The site on this target, a putative transcriptional regulator from unclassified Hoeflea, poses a mixed problem. Target helices offer a greasy surface (F11, L14, V27, L81, F85, I88, V103, V106), but charges sit along its edges: acidic E17 and D98, basic R101, R105 and K108. A binder has to bury the grease and still give each charge a suitable neighbor. The starting minibinder lays its C-terminal helix 4 over the greasy part and turns helices 2 and 3 toward the charges.

Every structure and every outcome below is computed, read from modelled complexes and how favorable their interfaces look; nothing here is a laboratory measurement.

Target sequence: MMKMNSAVKVFSVLAHEGRVQLLQTLVQAGDKGSSVSALADAIGQNLKTVSAQLLLMADAELVIARREGKQMIYCAQYETLGALFSFIMHDCCGGNEDLRRTVQRVCKC

Starting binder, the first parent sequence: SSLIEEVLEYDDREFREFIERTEDEGLRERFREKVEEYLEDLREELEEMSEEEIREEFERAKRLFRRARENPEAGRLFIMSLFLMAILFNN

The predicted pose of the binder on its target:
Amino acid sequence: MMKMNSAVKVFSVLAHEGRVQLLQTLVQAGDKGSSVSALADAIGQNLKTVSAQLLLMADAELVIARREGKQMIYCAQYETLGALFSFIMHDCCGGNEDLRRTVQRVCKC
Amino acid sequence: SSLIEEVLEYDDREFREFIERTEDEGLRERFREKVEEYLEDLREELEEMSEEEIREEFERAKRLFRRARENPEAGRLFIMSLFLMAILFNN
């Protein structure tokens, strides 16, 4: 179960548009993930900037890298996103029914 | 109707009070866009509700945001997480 300090760390990393864009791109890529060069192209940023941001996101467990052939491929870590959502639904706001209606409306679920 | 507008104006003001504290300008604008999308969807829902159902929705929203203000740090985390999830998974 995610603790408050872990949630704050994840939020501090995601309180930046460029890193949100990287994570969004990786979520859209699914299990296949994406190379650093493909990510840099997708968001219009240079390789050094993107690589540094991916390392920061990996330290917060938002992404993970794997080797596929000669390339390093990054993927979103869905366990971390799920844990954050669960923390918000249960620990921060008490599992309130009023909350669930708003969540359903925003997330279209 | 006037009741629908009242609900929309309430939600707009309440969400805005949380998202405008976002320091990153680009992220703040993305949150504003998601709030606007939320309000457009909510309007469509309210237009299909009876007046009694709209009043129930208004009371639900008041309870939600009152609770968020009682614990502002947790309320902010909830609001930001909600729209971050919308950004990541909806569009």
């Amino acid at each position: 179960m995610m603790k408050m300090n872990s949630a704050v760390k994840v939020f501090s990393v995601l309180a930046h548009e460029g890193r949100v864009q990287l994570l969004q791109t990786l979520v859209q890529a699914g299990d296949k993930g994406s190379s650093v060069s493909a990510l840099a192209d997708a968001i219009g940023q240079n390789l050094k900037t993107v690589s540094a941001q991916l390392l920061l996101m990996a330290d917060a467990e938002l992404v993970i890298a794997r080797r596929e052939g000669k390339q390093m491929i990054y993927c979103a870590q869905y366990e971390t996103l799920g844990a954050l959502f669960s923390f918000i639904m249960h620990d921060c706001c008490g599992g309130n029914e009023d909350l669930r209606r708003t969540v359903q409306r925003v997330c279209k679920c | 109707s006037s009741l629908i507008e009242e609900v929309l104006e309430y939600d707009d003001r309440e969400f805005r009070e949380f998202i405008e504290r976002t320091e990153d300008e680009g992220l703040r604008e993305r949150f504003r866009e998601k709030v606007e999308e939320y309000l457009e969807d909510l309007r469509e829902e309210l237009e299909e509700m009876s007046e009694e159902e709209i009043r129930e929705e208004f009371e639900r929203a008041k309870r939600l945001f009152r609770r968020a203000r009682e614990n502002p740090e947790a309320g902010r985390l909830f609001i930001m997480s909600l729209f971050l999830m919308a950004i990541l998974f909806n569009n």

### Trial 1: D24N and R30E

Binder D24, in a loop, packs against target H16 with its negative charge near E17, also negative. R30, on helix 2, makes only slight contact with E17 and Q24. Swapping in D24N and R30E is predicted to leave the binder a weaker binder of the target, so the parent sequence stays. N24 keeps H16 and gains a hydrogen bond to the backbone of E17, but E30 now sets a negative charge near E17. That repulsion may outweigh the gain, though the edits are not separated.

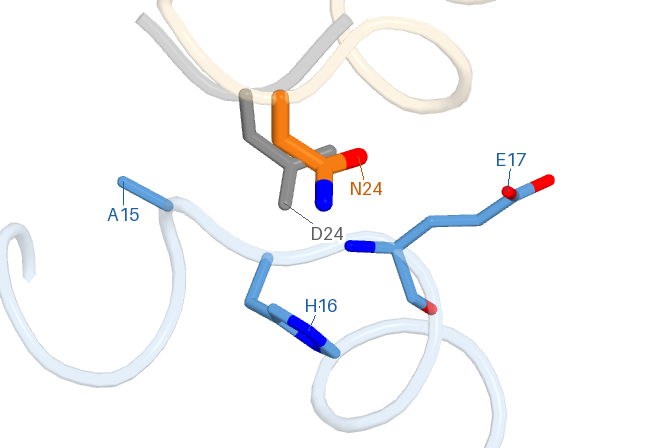
Close-up of D24N, with the old side chain gray, the new one orange and target residues A15, H16 and E17 blue. These views use one predicted model apiece and draw its polar contacts as dashes; the text counts only contacts that most of the models share.

### Trial 2: A74M and L82K

Both edits fall on helix 4. A74 has no lasting contact with the target, while L82 packs against V103 and V106. Carrying A74M and L82K, the binder is probably a much weaker binder than the parent sequence, which is kept. The model finds no reliable placement for either new side chain. A likely factor is lysine's charge arriving where leucine met two valines, but A74M could contribute too.

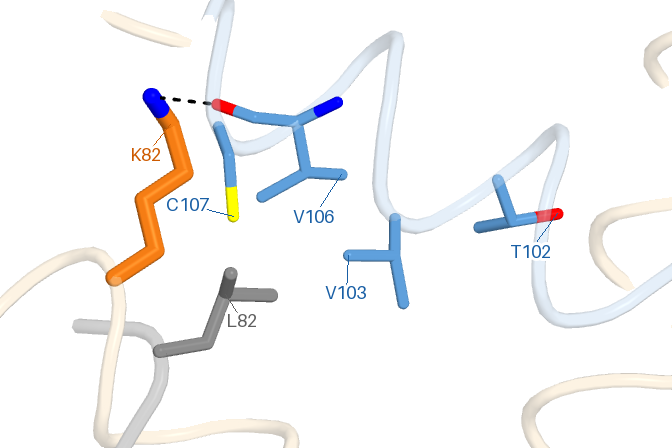
Close-up of L82K near target residues T102, V103, V106 and C107.

### Trial 3: R63A and F89Y

R63, on helix 3, forms a salt bridge with target D98. F89, near the end of helix 4, packs on V27. The sequence containing R63A and F89Y is predicted to bind the target more loosely, and the parent sequence remains. A63 has no steady partner, and Y89 only grazes V27, Y78 and L81. Binder E57 picks up a salt bridge with R101, while R60 loses its hydrogen bond to T102. Leaving D98 without R63's opposite charge probably hurts.

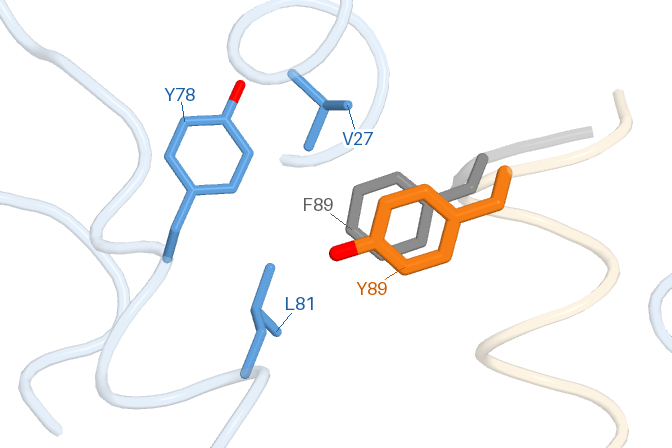
Close-up of F89Y near target residues V27, Y78 and L81.

### Trial 4: F78K and L84I

On helix 4, F78 packs against target I88, C92, C93, L99 and V103, and L84 packs on F11. F78K with L84I in the binder: likely a better binder than the parent sequence. Both edits are carried forward. K78 packs on F87 and I88 and hydrogen-bonds to the backbone of H90; I84 keeps F11 and adds L14. Lysine may suit this spot because its long carbon chain can lie on grease while its charged end finds a polar partner. How much each edit contributes is unknown.

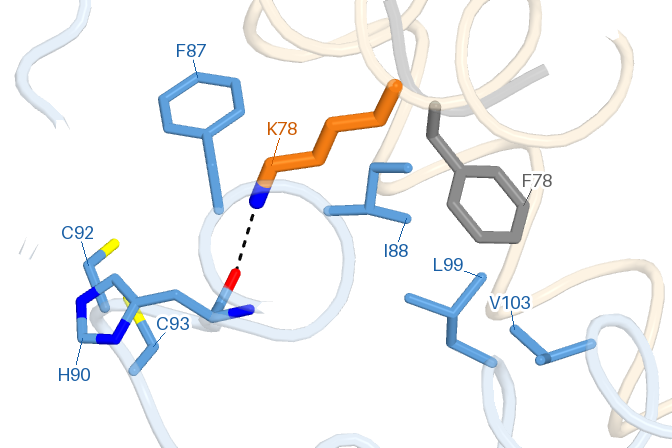
Close-up of F78K near target residues F87, I88, H90, C92, C93, L99 and V103.

### Trial 5: R60A and L64M

Both positions are on helix 3. R60 packs on D98 and R101, hydrogen-bonds to T102 and to the backbone of D98, and sits near the like charge of R105. L64 packs on D98, L99 and T102. Swapping in R60A and L64M is predicted to leave the binder about as good a binder of the target, so the parent sequence stands. A60 keeps only D98, and M64 keeps L99 and T102. E57 gains a salt bridge with R101, but K78 loses its bond to H90. Relief from the repulsion between R60 and R105 may offset some lost contact.

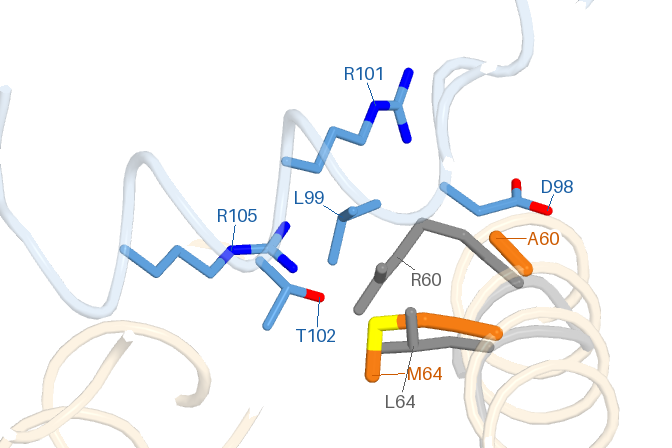
Close-up of R60A and L64M near target residues D98, L99, R101, T102 and R105.

### Trial 6: E57F and K78L

E57, on helix 3, forms a salt bridge with target R105. K78 is the lysine brought in by trial 4, with its packing on F87 and I88 and its bond to the backbone of H90. Carrying E57F and K78L, the binder is probably a weaker binder than the parent sequence, which is retained. F57 still packs on R105 but cannot pair with its charge, and L78 touches only L99. R60 also loses both its hydrogen bonds. The lost polar and charged pairings are the likely cause, with the two edits' shares unresolved.

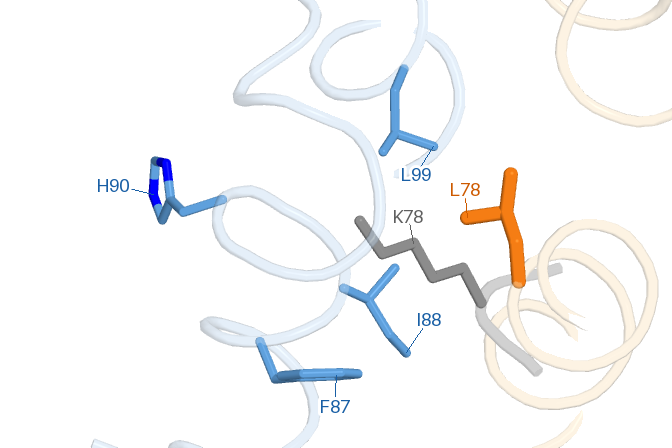
Close-up of K78L near target residues F87, I88, H90 and L99.

### Trial 7: E37F and A86P

E37, on helix 2, forms a salt bridge with target K108; A86, on helix 4, packs on V106. The sequence containing E37F and A86P is predicted to bind the target much more loosely, and the parent sequence is unchanged. F37 finds no steady partner. P86 still meets V106, but L77 loses M4 and S81 loses target L84. Proline fits poorly inside a helix, so it may disturb helix 4, while E37F gives up a charge pair.

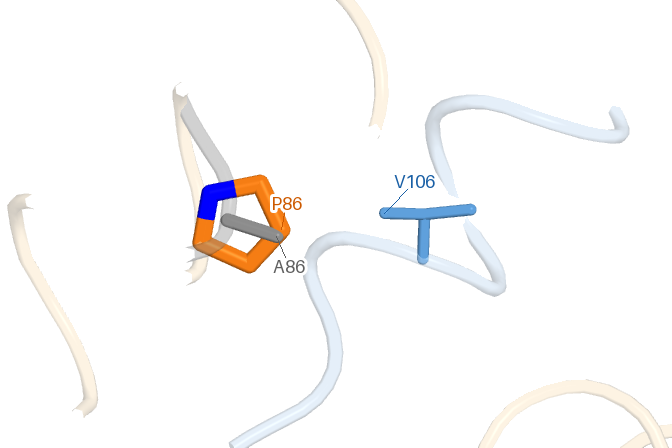
Close-up of A86P near target residue V106.

### Trial 8: G26S and R30F

These edits sit at the start of helix 2. G26 lightly touches target E17, and R30 makes slight contact with E17, Q21 and Q24. G26S with R30F in the binder: likely a far poorer binder than the parent sequence, which stays in place. S26 gains a hydrogen bond to E17, yet F30 has no lasting contact, and D24 and L27 lose theirs with H16 and E17. Removing R30's positive charge near E17 may matter, but the contacts do not fully explain so large a drop.

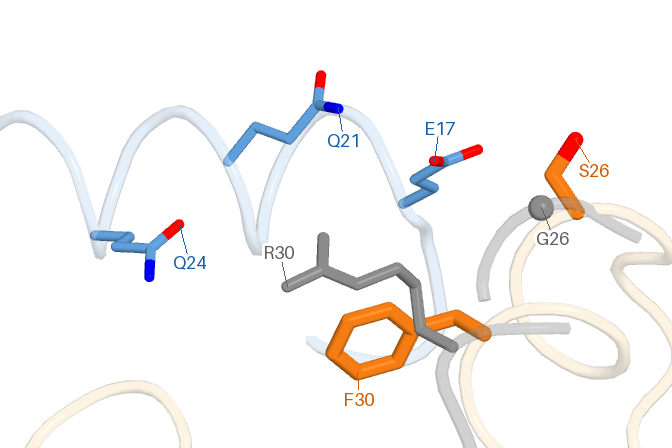
Close-up of G26S and R30F near target residues E17, Q21 and Q24.

### Trial 9: L27F and E57P

L27, on helix 2, packs on target A15, H16 and E17; E57 holds its salt bridge with R105. Swapping in L27F and E57P is predicted to leave the binder a far weaker binder of the target. The parent sequence is kept. Neither new residue settles into a trustworthy position. Proline both removes the negative charge facing R105 and strains helix 3, a plausible cause, though L27F is not cleared.

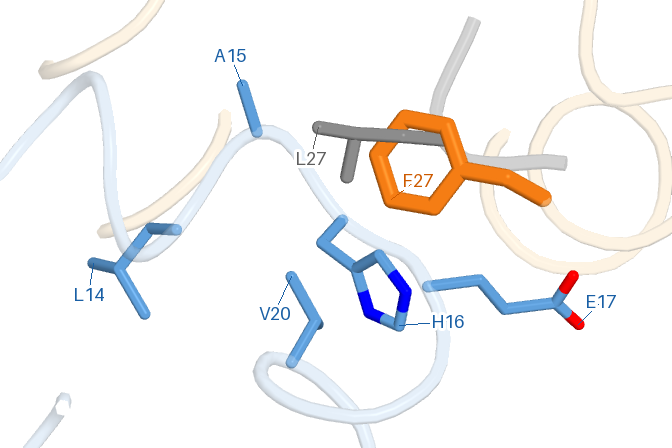
Close-up of L27F near target residues L14, A15, H16, E17 and V20.

### Trial 10: E57Y and L88W

E57 again starts from its salt bridge with R105, and L88, late in helix 4, packs on target L23 and Q24. Carrying E57Y and L88W, the binder is probably a much weaker binder than the parent sequence, which remains. The modelled pose is too uncertain to assign new contacts. Tyrosine lacks the negative charge that paired with R105, and tryptophan is much bulkier than leucine; either could be responsible.

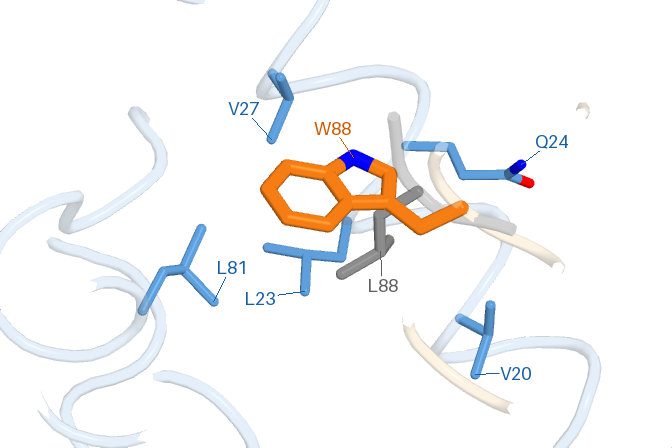
Close-up of L88W near target residues V20, L23, Q24, V27 and L81.

### Trial 11: E57R and F83Y

E57 pairs with target R105, and F83, on helix 4, packs on V106. The sequence containing E57R and F83Y is predicted to bind the target far more loosely, so the parent sequence holds. No dependable pose emerges. R57 would put a positive charge where a negative one faced R105, which probably repels, but F83Y changes at the same time.

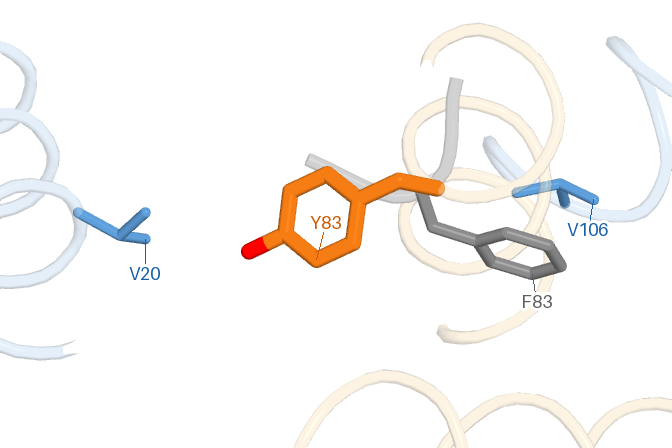
Close-up of F83Y, laid onto the earlier design's pose, near target residues V20 and V106.

### Trial 12: R67F and F89N

R67, on helix 3, packs on target C93; F89 packs on V27 and L81. R67F with F89N in the binder: likely a poorer binder than the parent sequence, which carries on. F67 touches D91 and C93, but N89 leaves V27 and L81 for a faint contact with C107, and L77 loses M4. Polar asparagine is probably a poor replacement for phenylalanine beside greasy residues.

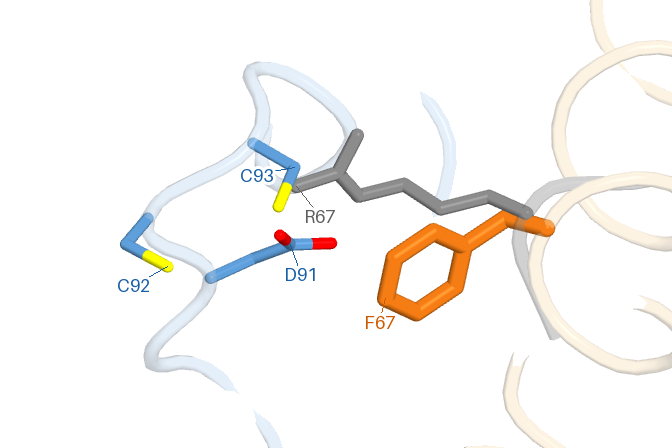
Close-up of R67F near target residues D91, C92 and C93.

### Trial 13: L88G and F89E

These neighbors close out helix 4: L88 packs on target L23 and Q24, F89 on V27 and L81. Swapping in L88G and F89E is predicted to leave the binder a far weaker binder of the target; the parent sequence stays. G88 has only a slight touch on Q24, and E89 only faint ones on C107 and C109. K78 also loses F87 and I88. Two greasy side chains are gone at once, the likely reason.

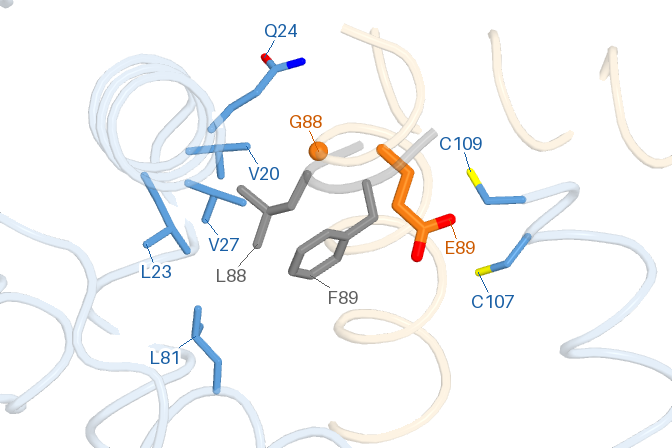
Close-up of L88G and F89E near target residues V20, L23, Q24, V27, L81, C107 and C109.

### Trial 14: S81T and M85F

Both edits are on helix 4. Binder S81 packs on target L84 and I88, and binder M85 packs on target F85. Carrying S81T and M85F, the binder is probably a stronger binder than the parent sequence, and it becomes the new parent. T81 keeps the same two partners, while the binder's new F85 packs on target L81, L84 and F85. Some contacts made by L77, K78 and F89 disappear. The broader aromatic packing may explain the gain, although S81T is not tested alone.

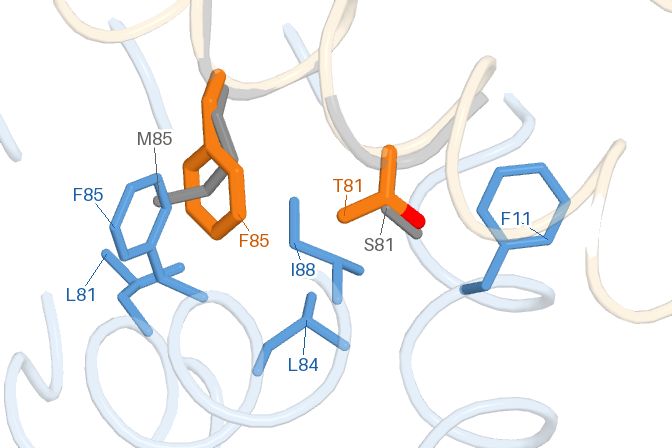
Close-up of M85F and S81T near target residues F11, L81, L84, F85 and I88.

### Trial 15: L27H and R63Q

L27 now packs on target A15 and E17, and R63 keeps its salt bridge with D98. The sequence containing L27H and R63Q is predicted to bind the target much more loosely, and the parent sequence is retained. H27 actually gains partners: a hydrogen bond to the backbone of L14 and packing on A15, H16 and V20. Q63 only brushes D98, and E45 loses a salt bridge with R101. Neutral glutamine cannot replace arginine's charge pairing, a likely part of the loss.

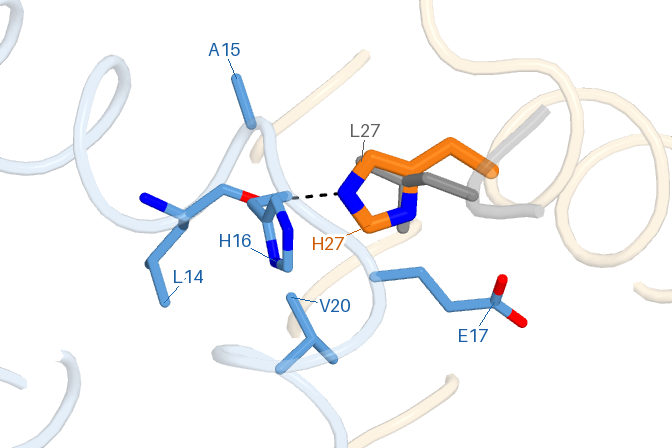
Close-up of L27H near target residues L14, A15, H16, E17 and V20.

### Trial 16: Y38D and L82M

Y38, on helix 2, packs on target R105 and V106; L82 packs on V103 and V106. Y38D with L82M in the binder: likely a far poorer binder than the parent sequence, which remains. The model gives no reliable arrangement for the new side chains. Aspartate is small and charged, so it cannot supply the tyrosine's broad packing surface, though L82M may also contribute.

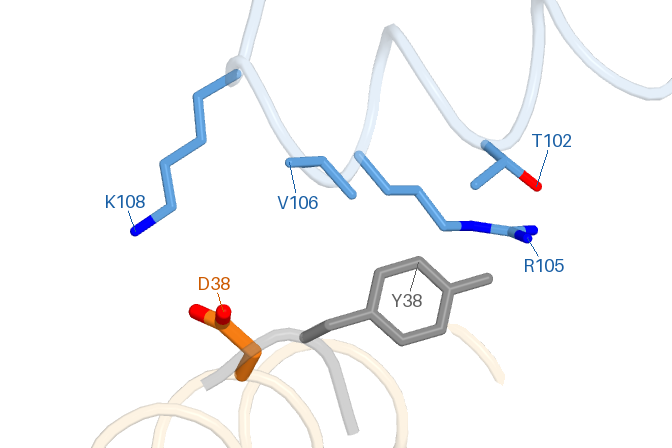
Close-up of Y38D, laid onto the earlier design's pose, near target residues T102, R105, V106 and K108.

### Trial 17: N90E and N91L

These two residues end the binder. N90 hydrogen-bonds to the backbone of target V106 and packs on K108; N91 hydrogen-bonds to Q24. Swapping in N90E and N91L is predicted to leave the binder about as good a binder of the target, so the parent sequence stays. E90 hydrogen-bonds to Q28 instead, and L91 packs on C107. Y38 gains a hydrogen bond to R105, while L64 and L77 each lose a contact. New contacts seem to replace old ones.

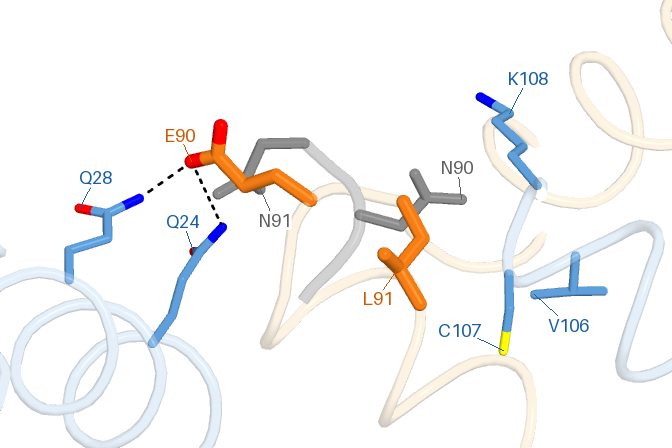
Close-up of N90E and N91L near target residues Q24, Q28, V106, C107 and K108.

### The best design and what this target wants

The overall best is the sequence set in trial 14, carrying F78K, L84I, S81T and M85F. It is predicted to be a far stronger binder than the start.

Final sequence: SSLIEEVLEYDDREFREFIERTEDEGLRERFREKVEEYLEDLREELEEMSEEEIREEFERAKRLFRRARENPEAGRLKIMTLFIFAILFNN

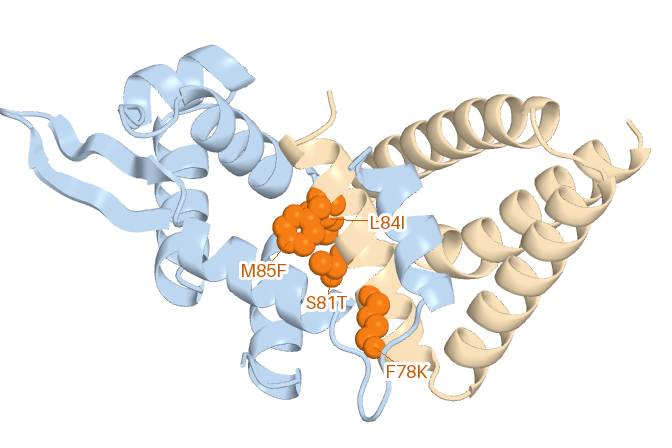
The whole final complex, target pale blue and binder pale orange, with side chains that differ from the start as orange spheres.

The predictions favor a helix 4 that is mostly greasy. Isoleucine at 84 and phenylalanine at 85 cover target F11, L14, L81, L84 and F85, while L82, L88 and F89 cover V103, V106, L23 and V27. Every edit tried at 82, 88 or 89 comes with a weaker prediction, always alongside a second edit. Position 78 is the exception to the greasy rule: lysine there appears in the better design, and returning to a greasy leucine accompanies a loss.

Helices 2 and 3 do best, by these predictions, with charges opposite to the target's. Keep an acid at 57 for R105; phenylalanine, proline, tyrosine and arginine all come out worse there, each in a pair. Keep arginine at 63 for D98, and acids at 37, 41 and 45 for the basic residues, though only 37 of these is tested. Leucine at 27 and tyrosine at 38 also look worth keeping. Positions 60, 64, 90 and 91 seem more forgiving, at least in the pairs tried.

The predictions warn against negative charge near E17, positive charge facing R105, proline within the helices, and polar or shrunken side chains at 88 and 89. Because every trial joins two edits, testing them singly would be the clearest next step.